Scientist: What surface does this 66-residue minibinder cover on its target, a tail assembly chaperone from unclassified Caudoviricetes?

The target sequence is: MTTKSLFATYQSDSNMEKDGKWIEFPESGVEVLIARAGGSNHRFRMAEMKMYSETDPKELAENPDLYADLLAQVYADCVVLDMRGEGFKDEAGEPMQFSKEVAYQLLKALPDFFEEVRVIASQRSTFRKERDKAIAGN

The starting binder is: QDKVERLIRRFARIFYELNPDNPEALKEFFGPGLTFLREEYGMDPKDSKKYERLFEEAYEEFRDEQ

Predicted starting complex, target first:
């Protein structure tokens, strides 16, 4: 049994935040290796700032689809690190091979899936050591 | 230096556009912004307080224009 403490309860796993945690999407039959969109994931933080440094604030404010597309690229590069499972198939039902480009195309094509990934990746609690199992929608 | 100040103003505006009702989040956005400027644009760390103030002033200026 784990002794209760501040560290046992709240300590984040910084390697998990950078290297990802396998998250189950049971309705779809896939698992996604998700790194933190924030926290100690320096790669994500710098990619996000680079995106902002290259983006016209006026265009960003006026074009929600542009923001979503730019974020999908950052997430495909730095957050969605791998995918697997029986449901990891294209529209024709053929198995897919994971790549950053496949991740990007899926995040663009499936906005509700992308939103679930964003919620999970932004939550500190996803990456706590006490939570070895994580399930989408929970 | 002019490029750094331009980027700080850009970051302040983007932060406002993305978080118009949550000014308390300013510090969470500001830290990564300064790190980016240091690493990618060679911002002098001794100027961090100056650029922090510029960021806050730019944010206030933009918010007041709306």
């Amino acid at each position: 049994m784990t002794t209760k403490s501040l560290f046992a309860t709240y300590q984040s796993d910084s390697n998990m935040e950078k290297d990802g945690k396998w998250i189950e999407f049971p309705e779809s039959g896939v698992e996604v290796l998700i790194a933190r969109a924030g926290g100690s994931n320096h790669r994500f933080r710098m990619a996000e700032m680079k995106m902002y440094s290259e983006t016209d604030p006026k265009e960003l404010a006026e074009n929600p689809d542009l923001y979503a597309d730019l974020l999908a690229q950052v997430y495909a590069d730095c957050v969605v690190l791998d995918m697997r499972g029986e449901g990891f198939k294209d529209e024709a039902g053929e198995p897919m091979q994971f790549s950053k480009e496949v991740a990007y195309q899926l995040l663009k094509a499936l906005p509700d899936f992308f939103e679930e990934v964003r919620v999970i990746a932004s939550q500190r609690s996803t990456f706590r050591k006490e939570r070895d199992k994580a399930i989408a929608g929970n | 230096q002019d490029k750094v100040e331009r980027l700080i103003r850009r970051f302040a505006r983007i932060f406002y556009e993305l978080n118009p009702d949550n000014p308390e989040a300013l510090k969470e956005f500001f830290g990564p912004g300064l790190t980016f400027l240091r690493e990618e644009y060679g911002m002098d760390p001794k100027d961090s307080k100056k650029y922090e103030r510029l960021f806050e002033e730019a944010y206030e200026e933009f918010r007041d224009e709306q």

Colleague: A mostly helical patch, where target Met46, Met49, Tyr52 and Pro57 offer nonpolar surface beside polar His42, Arg45 and Ser53. The binder's first two helices lie across it. Every structure and binding outcome here comes from computation, not measurement.

Scientist: Is binding gained or reduced with F29N+F36W?

Colleague: Greatly reduced, in the prediction. On binder helix 2, Phe29 originally rests against target Met49 and Tyr52, and Phe36 against target Met46, Met49, Lys50 and Ser53. The mutant has no reliable placement. Losing one ring and enlarging the other may each spoil the fit.

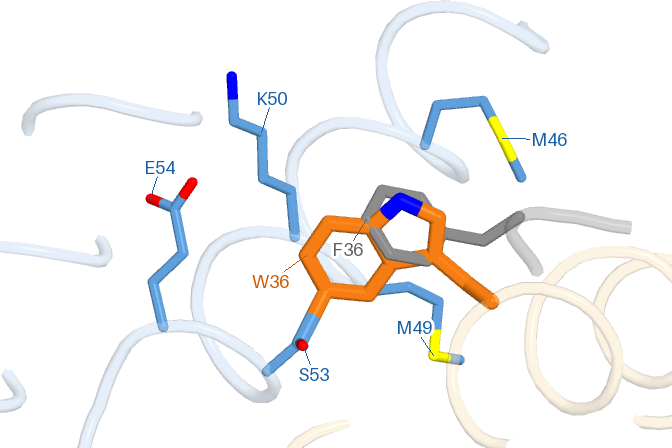
Binder F36W beside target Met46, Met49, Lys50 and Ser53, with the old side chain gray, the new orange and target residues blue. These views use one predicted model apiece and draw its polar contacts as dashes; some don't hold up in repeat predictions, and the text doesn't count them.

Scientist: Characterise the effect of L7M+R10I.

Colleague: Very unfavourable: predicted binding suffers badly. On binder helix 1, Leu7 and Arg10 both touch target Ser53, and the arginine also meets target Pro57 and hydrogen-bonds to the Thr55 backbone. Isoleucine's side chain cannot make that bond, which may help explain why no dependable complex emerges.

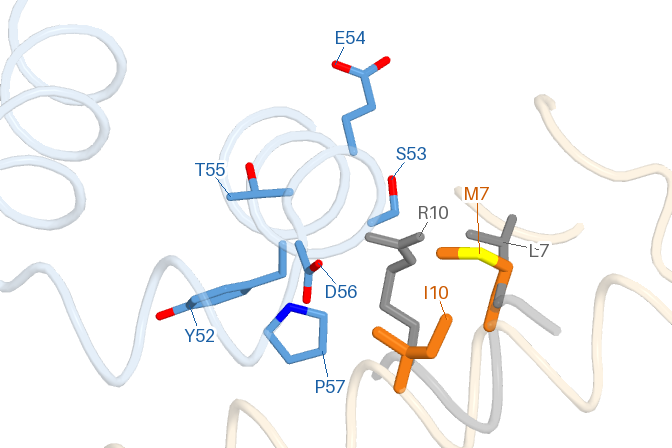
Binder L7M+R10I near target Ser53, Thr55 and Pro57.

Scientist: Is the F11Y+L18I mutant worth pursuing?

Colleague: No, it is predicted to bind far worse, with its position uncertain. On binder helix 1, Phe11 covers target Tyr52 and Ser53, while Leu18 meets target Tyr52, Leu60 and Tyr67. An added hydroxyl or a shifted branch could disturb this largely nonpolar packing.

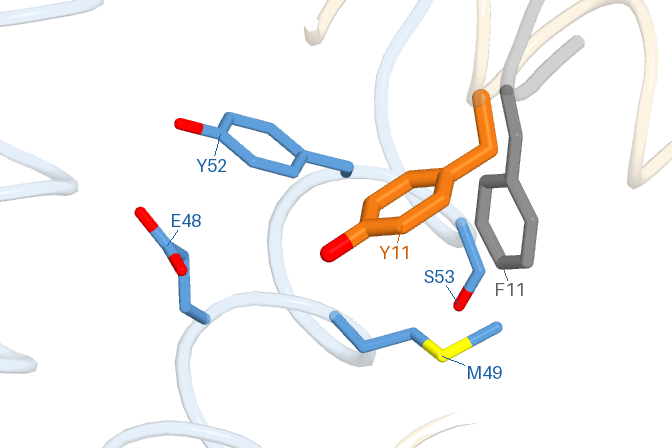
Binder F11Y near target Met49, Tyr52 and Ser53.

Scientist: Does I14T+T35D gain or lose binding?

Colleague: It gains predicted binding and becomes the running best. On binder helix 1, the smaller Thr14 keeps isoleucine's contacts with target Tyr52 and Pro57 but loses Leu60. On helix 2, binder position 35 trades packing against target Met46 for a salt bridge with Arg45. That charge pairing plausibly helps, though neither replacement is tested alone.

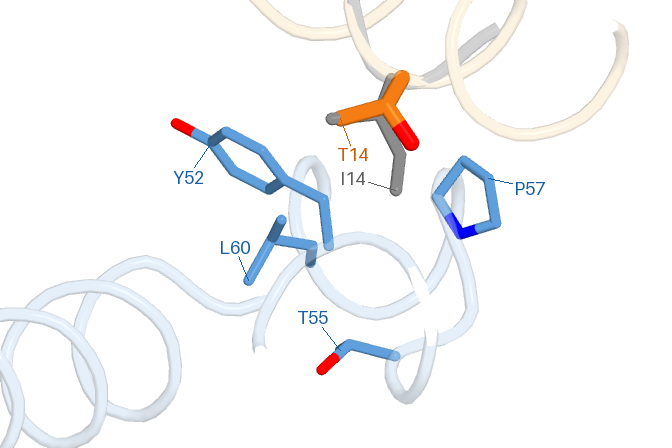
Binder I14T near target Tyr52, Pro57 and Leu60.

Scientist: What effect does adding R13I+E17D have?

Colleague: A strongly unfavourable one on modelled binding. Binder Arg13 and Glu17, on helix 1, both lean on target Pro57. Shorter side chains may not reach it, but the mutant's placement is too uncertain to tell.

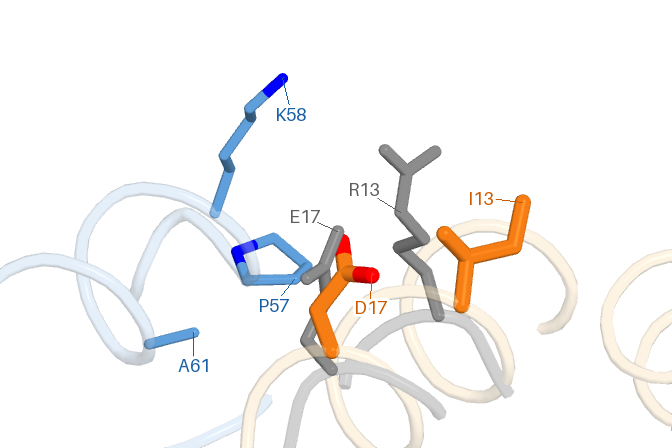
Binder R13I+E17D, overlaid on the earlier design's pose, near target Pro57, Lys58 and Ala61.

Scientist: Is R10M+D35W worth taking further?

Colleague: No, expected binding is far weaker, with no trustworthy arrangement. Methionine cannot supply binder Arg10's hydrogen bond to the target Thr55 backbone, and bulky tryptophan cannot supply binder Asp35's salt bridge to target Arg45. Either loss could matter.

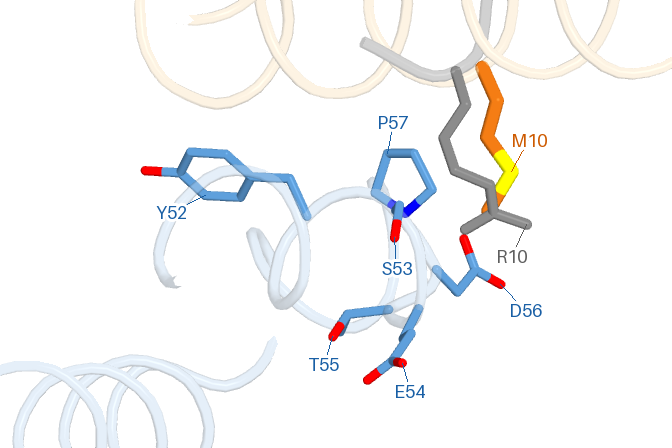
Binder R10M, overlaid on the earlier design's pose, near target Ser53, Thr55 and Pro57.

Scientist: Is binding gained or reduced with T14Y+E39Y?

Colleague: Sharply reduced, as computed. Binder Thr14 sits against target Tyr52 and Pro57, and binder Glu39, on helix 2, hydrogen-bonds to target His42. Large rings might crowd the first site or disrupt the second; the mutant cannot be placed with confidence.

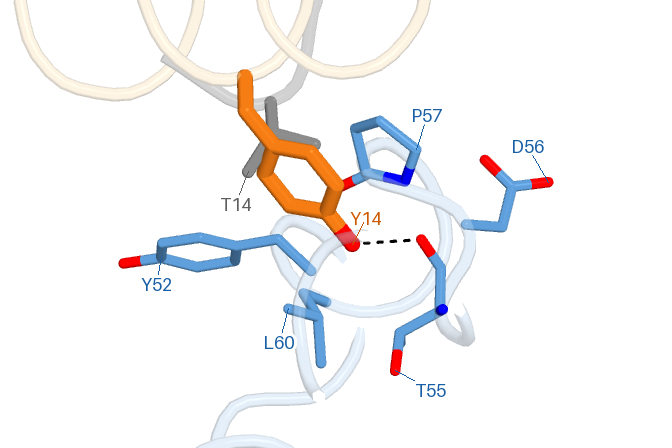
Binder T14Y near target Tyr52, Pro57 and Leu60.

Scientist: How would you characterise L7I+E39V?

Colleague: Unfavourable: predicted binding suffers. Binder Ile7 only grazes target Ser53, where leucine packs against it. Binder Val39 finds target Met46 but gives up glutamate's hydrogen bond to His42. The new nonpolar contact apparently fails to cover the losses.

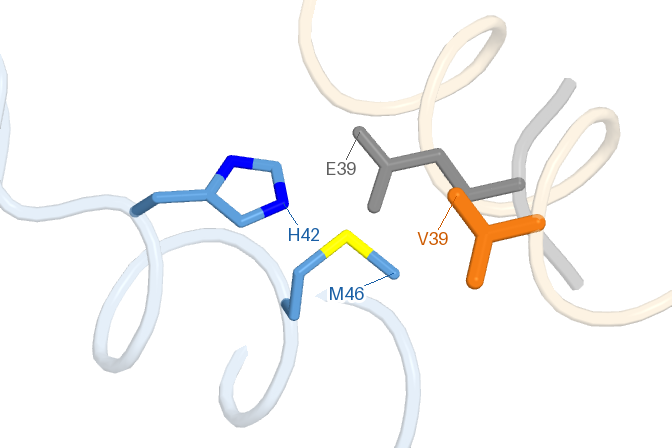
Binder E39V near target His42 and Met46.

Scientist: Does R13L+F36M merit pursuing?

Colleague: No, it is modelled to bind much worse and has no convincing position. Binder Arg13 otherwise touches target Pro57, and binder Phe36 spans target Met46, Met49, Lys50 and Ser53. Flexible methionine may fill that broad site less well than a ring, though the leucine could also be responsible.

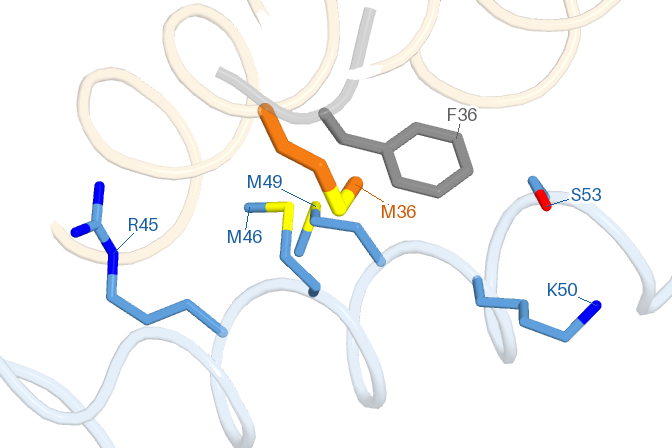
Binder F36M, overlaid on the earlier design's pose, near target Met46, Met49, Lys50 and Ser53.

Scientist: Does binding rise or fall with P32N+G33A?

Colleague: Predicted binding rises greatly, making this the running best. On binder helix 2, Pro32 touches target Met49; Asn32 keeps that contact and both packs against and hydrogen-bonds to target Arg45. Binder Ala33, like the glycine, only brushes target Met49, while binder Asp35 picks up target Met46. Better engagement of the arginine may help, as may a steadier helix without proline and glycine. The credit cannot be divided.

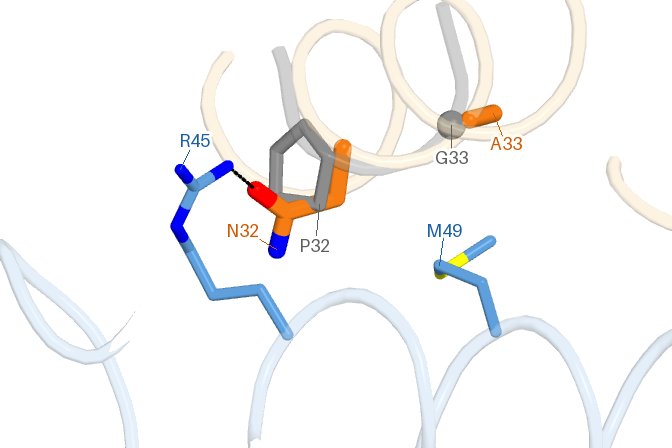
Binder P32N+G33A near target Arg45 and Met49.

Scientist: Characterise the effect of R10K+F36Y on that design.

Colleague: Neutral: computed binding is about the same, so neither is kept. Binder Lys10 preserves arginine's packing and its bond to the target Thr55 backbone, adding one to the Ser53 backbone. Binder Tyr36 retains the ring's contacts and hydrogen-bonds to target Ser53. The extra bonds bring no evident benefit.

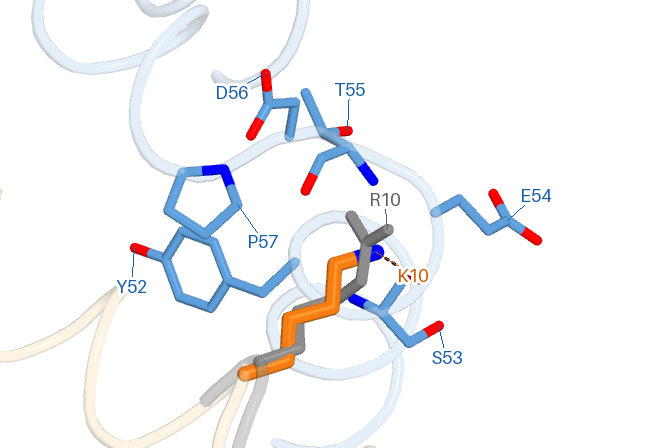
Binder R10K near target Ser53, Thr55 and Pro57.

Scientist: Is N22D+F36Y worth pursuing?

Colleague: Not for binding, which is predicted to stay much the same. Binder position 22, in a loop, makes no lasting target contact either way. Binder Tyr36 again keeps phenylalanine's packing and bonds to target Ser53, suggesting that either ring suits the site.

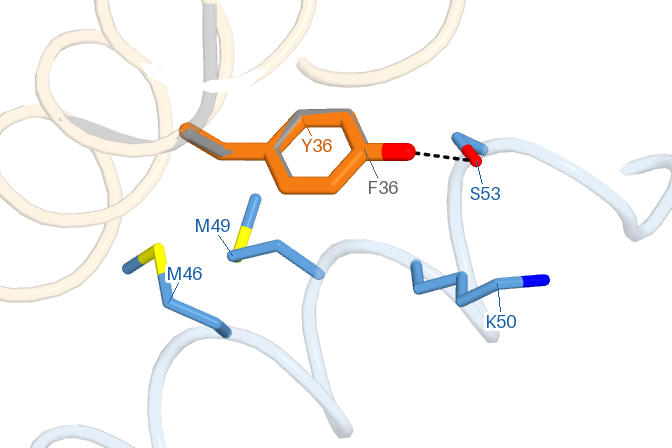
Binder F36Y near target Met46, Met49, Lys50 and Ser53.

Scientist: Is binding gained or reduced with L7S+T14L?

Colleague: Heavily reduced, by prediction. Binder Ser7 loses leucine's hold on target Ser53, while binder Leu14 meets target Tyr52 and Pro57 as threonine does. Binder Arg10 also stops packing against target Ser53, and binder Glu17 against target Pro57. Less bulk at one spot and more at another may shift helix 1.

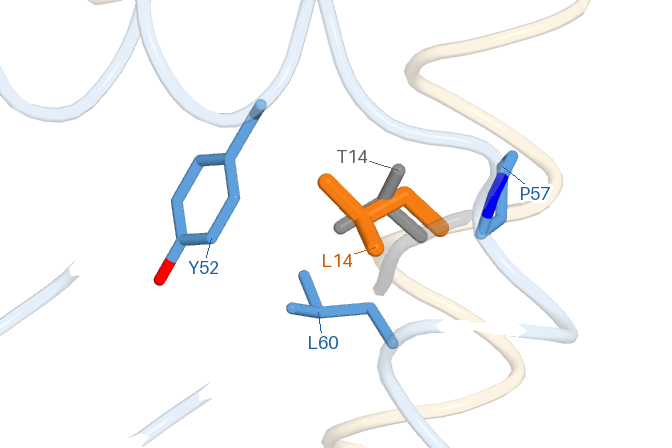
Binder T14L near target Tyr52, Pro57 and Leu60.

Scientist: What is the effect of D2T+K49P?

Colleague: Neutral: expected binding hardly moves. Binder positions 2, on helix 1, and 49, on helix 3, have no persistent target contact before or after, which probably explains it.

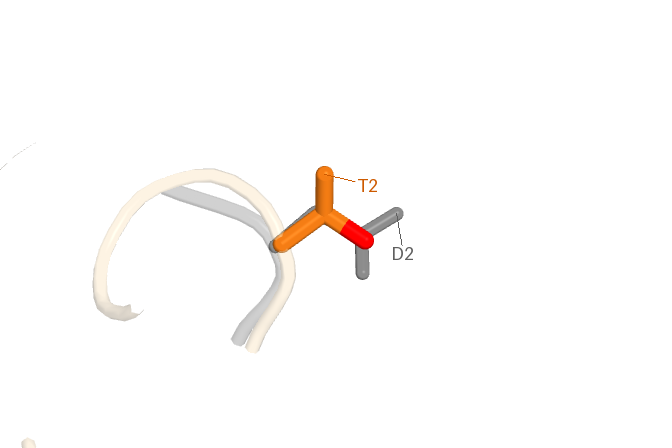
Binder D2T, with no target residue close enough to draw.

Scientist: Is R10K+E65A worth following up?

Colleague: Not for binding; the prediction is essentially unchanged. Binder Lys10 again touches target Ser53 and Pro57 and bonds to the Ser53 and Thr55 backbones, apparently standing in for arginine. Binder position 65, on helix 3, has no steady partner on the target in either form.

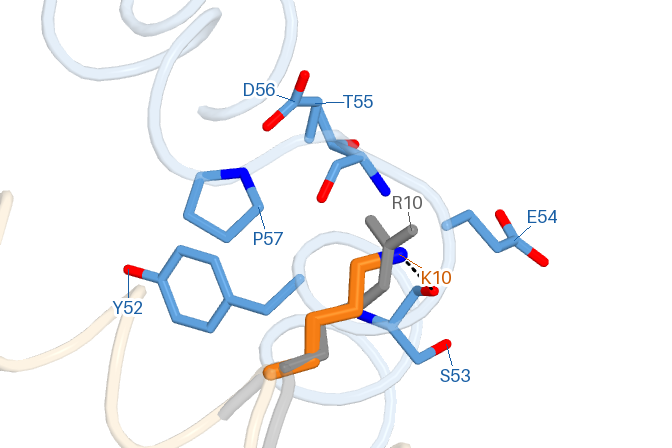
Binder R10K beside target Ser53, Thr55 and Pro57.

Scientist: Does R10K+R13E gain or lose binding?

Colleague: Neither; modelled binding is about level. Binder Lys10 behaves as before. Binder Glu13 keeps arginine's contact with target Pro57 and forms a salt bridge with Lys58. Binder Glu17 also pairs with that lysine but leaves target Ala61. The bridges may merely offset that loss and the cost of shedding water.

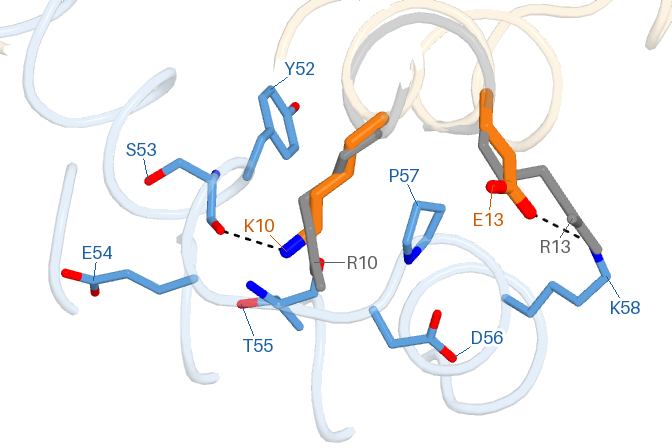
Binder R10K+R13E near target Ser53, Thr55, Pro57 and Lys58.

Scientist: Which design comes out best overall?

Colleague: The one carrying I14T+P32N+G33A+T35D, predicted to bind far better than the start, with a confidently modelled interface.

Its sequence is: QDKVERLIRRFARTFYELNPDNPEALKEFFGNALDFLREEYGMDPKDSKKYERLFEEAYEEFRDEQ

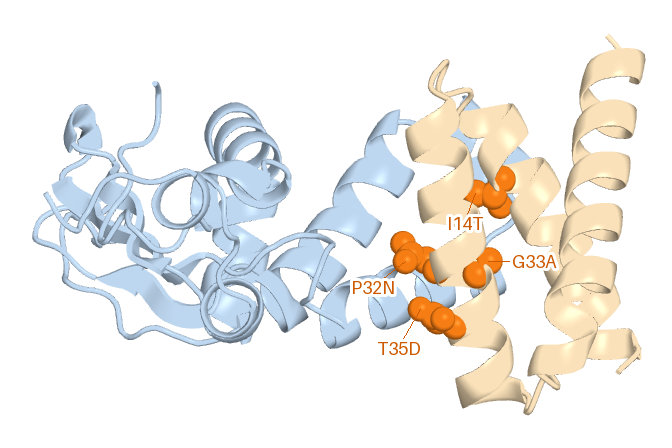
The whole final complex, target pale blue and binder pale orange, with side chains that differ from the start as orange spheres.

Scientist: What does this target want from a binder?

Colleague: The predictions favour a nonpolar centre with matched polar edges, although paired replacements leave each position's role an inference. Binder Phe11, Leu18 and Phe29 surround target Tyr52, while phenylalanine or tyrosine at binder position 36 covers target Met46 and Met49. Binder Asn32 and Asp35 engage target Arg45, with helix-friendly alanine at binder position 33, and binder Glu39 bonds to target His42.

Along binder helix 1, they favour leucine at 7 against target Ser53, arginine or lysine at 10 to reach the target Thr55 backbone, and compact threonine at 14 and long side chains at 13 and 17 beside target Pro57. They discourage removing the central rings, putting nonpolar residues at binder positions 10, 13 or 39, and adding bulk at 14 or 35. Extra bonds to target Ser53 or Lys58, like the replacements away from the interface, bring no clear predicted gain.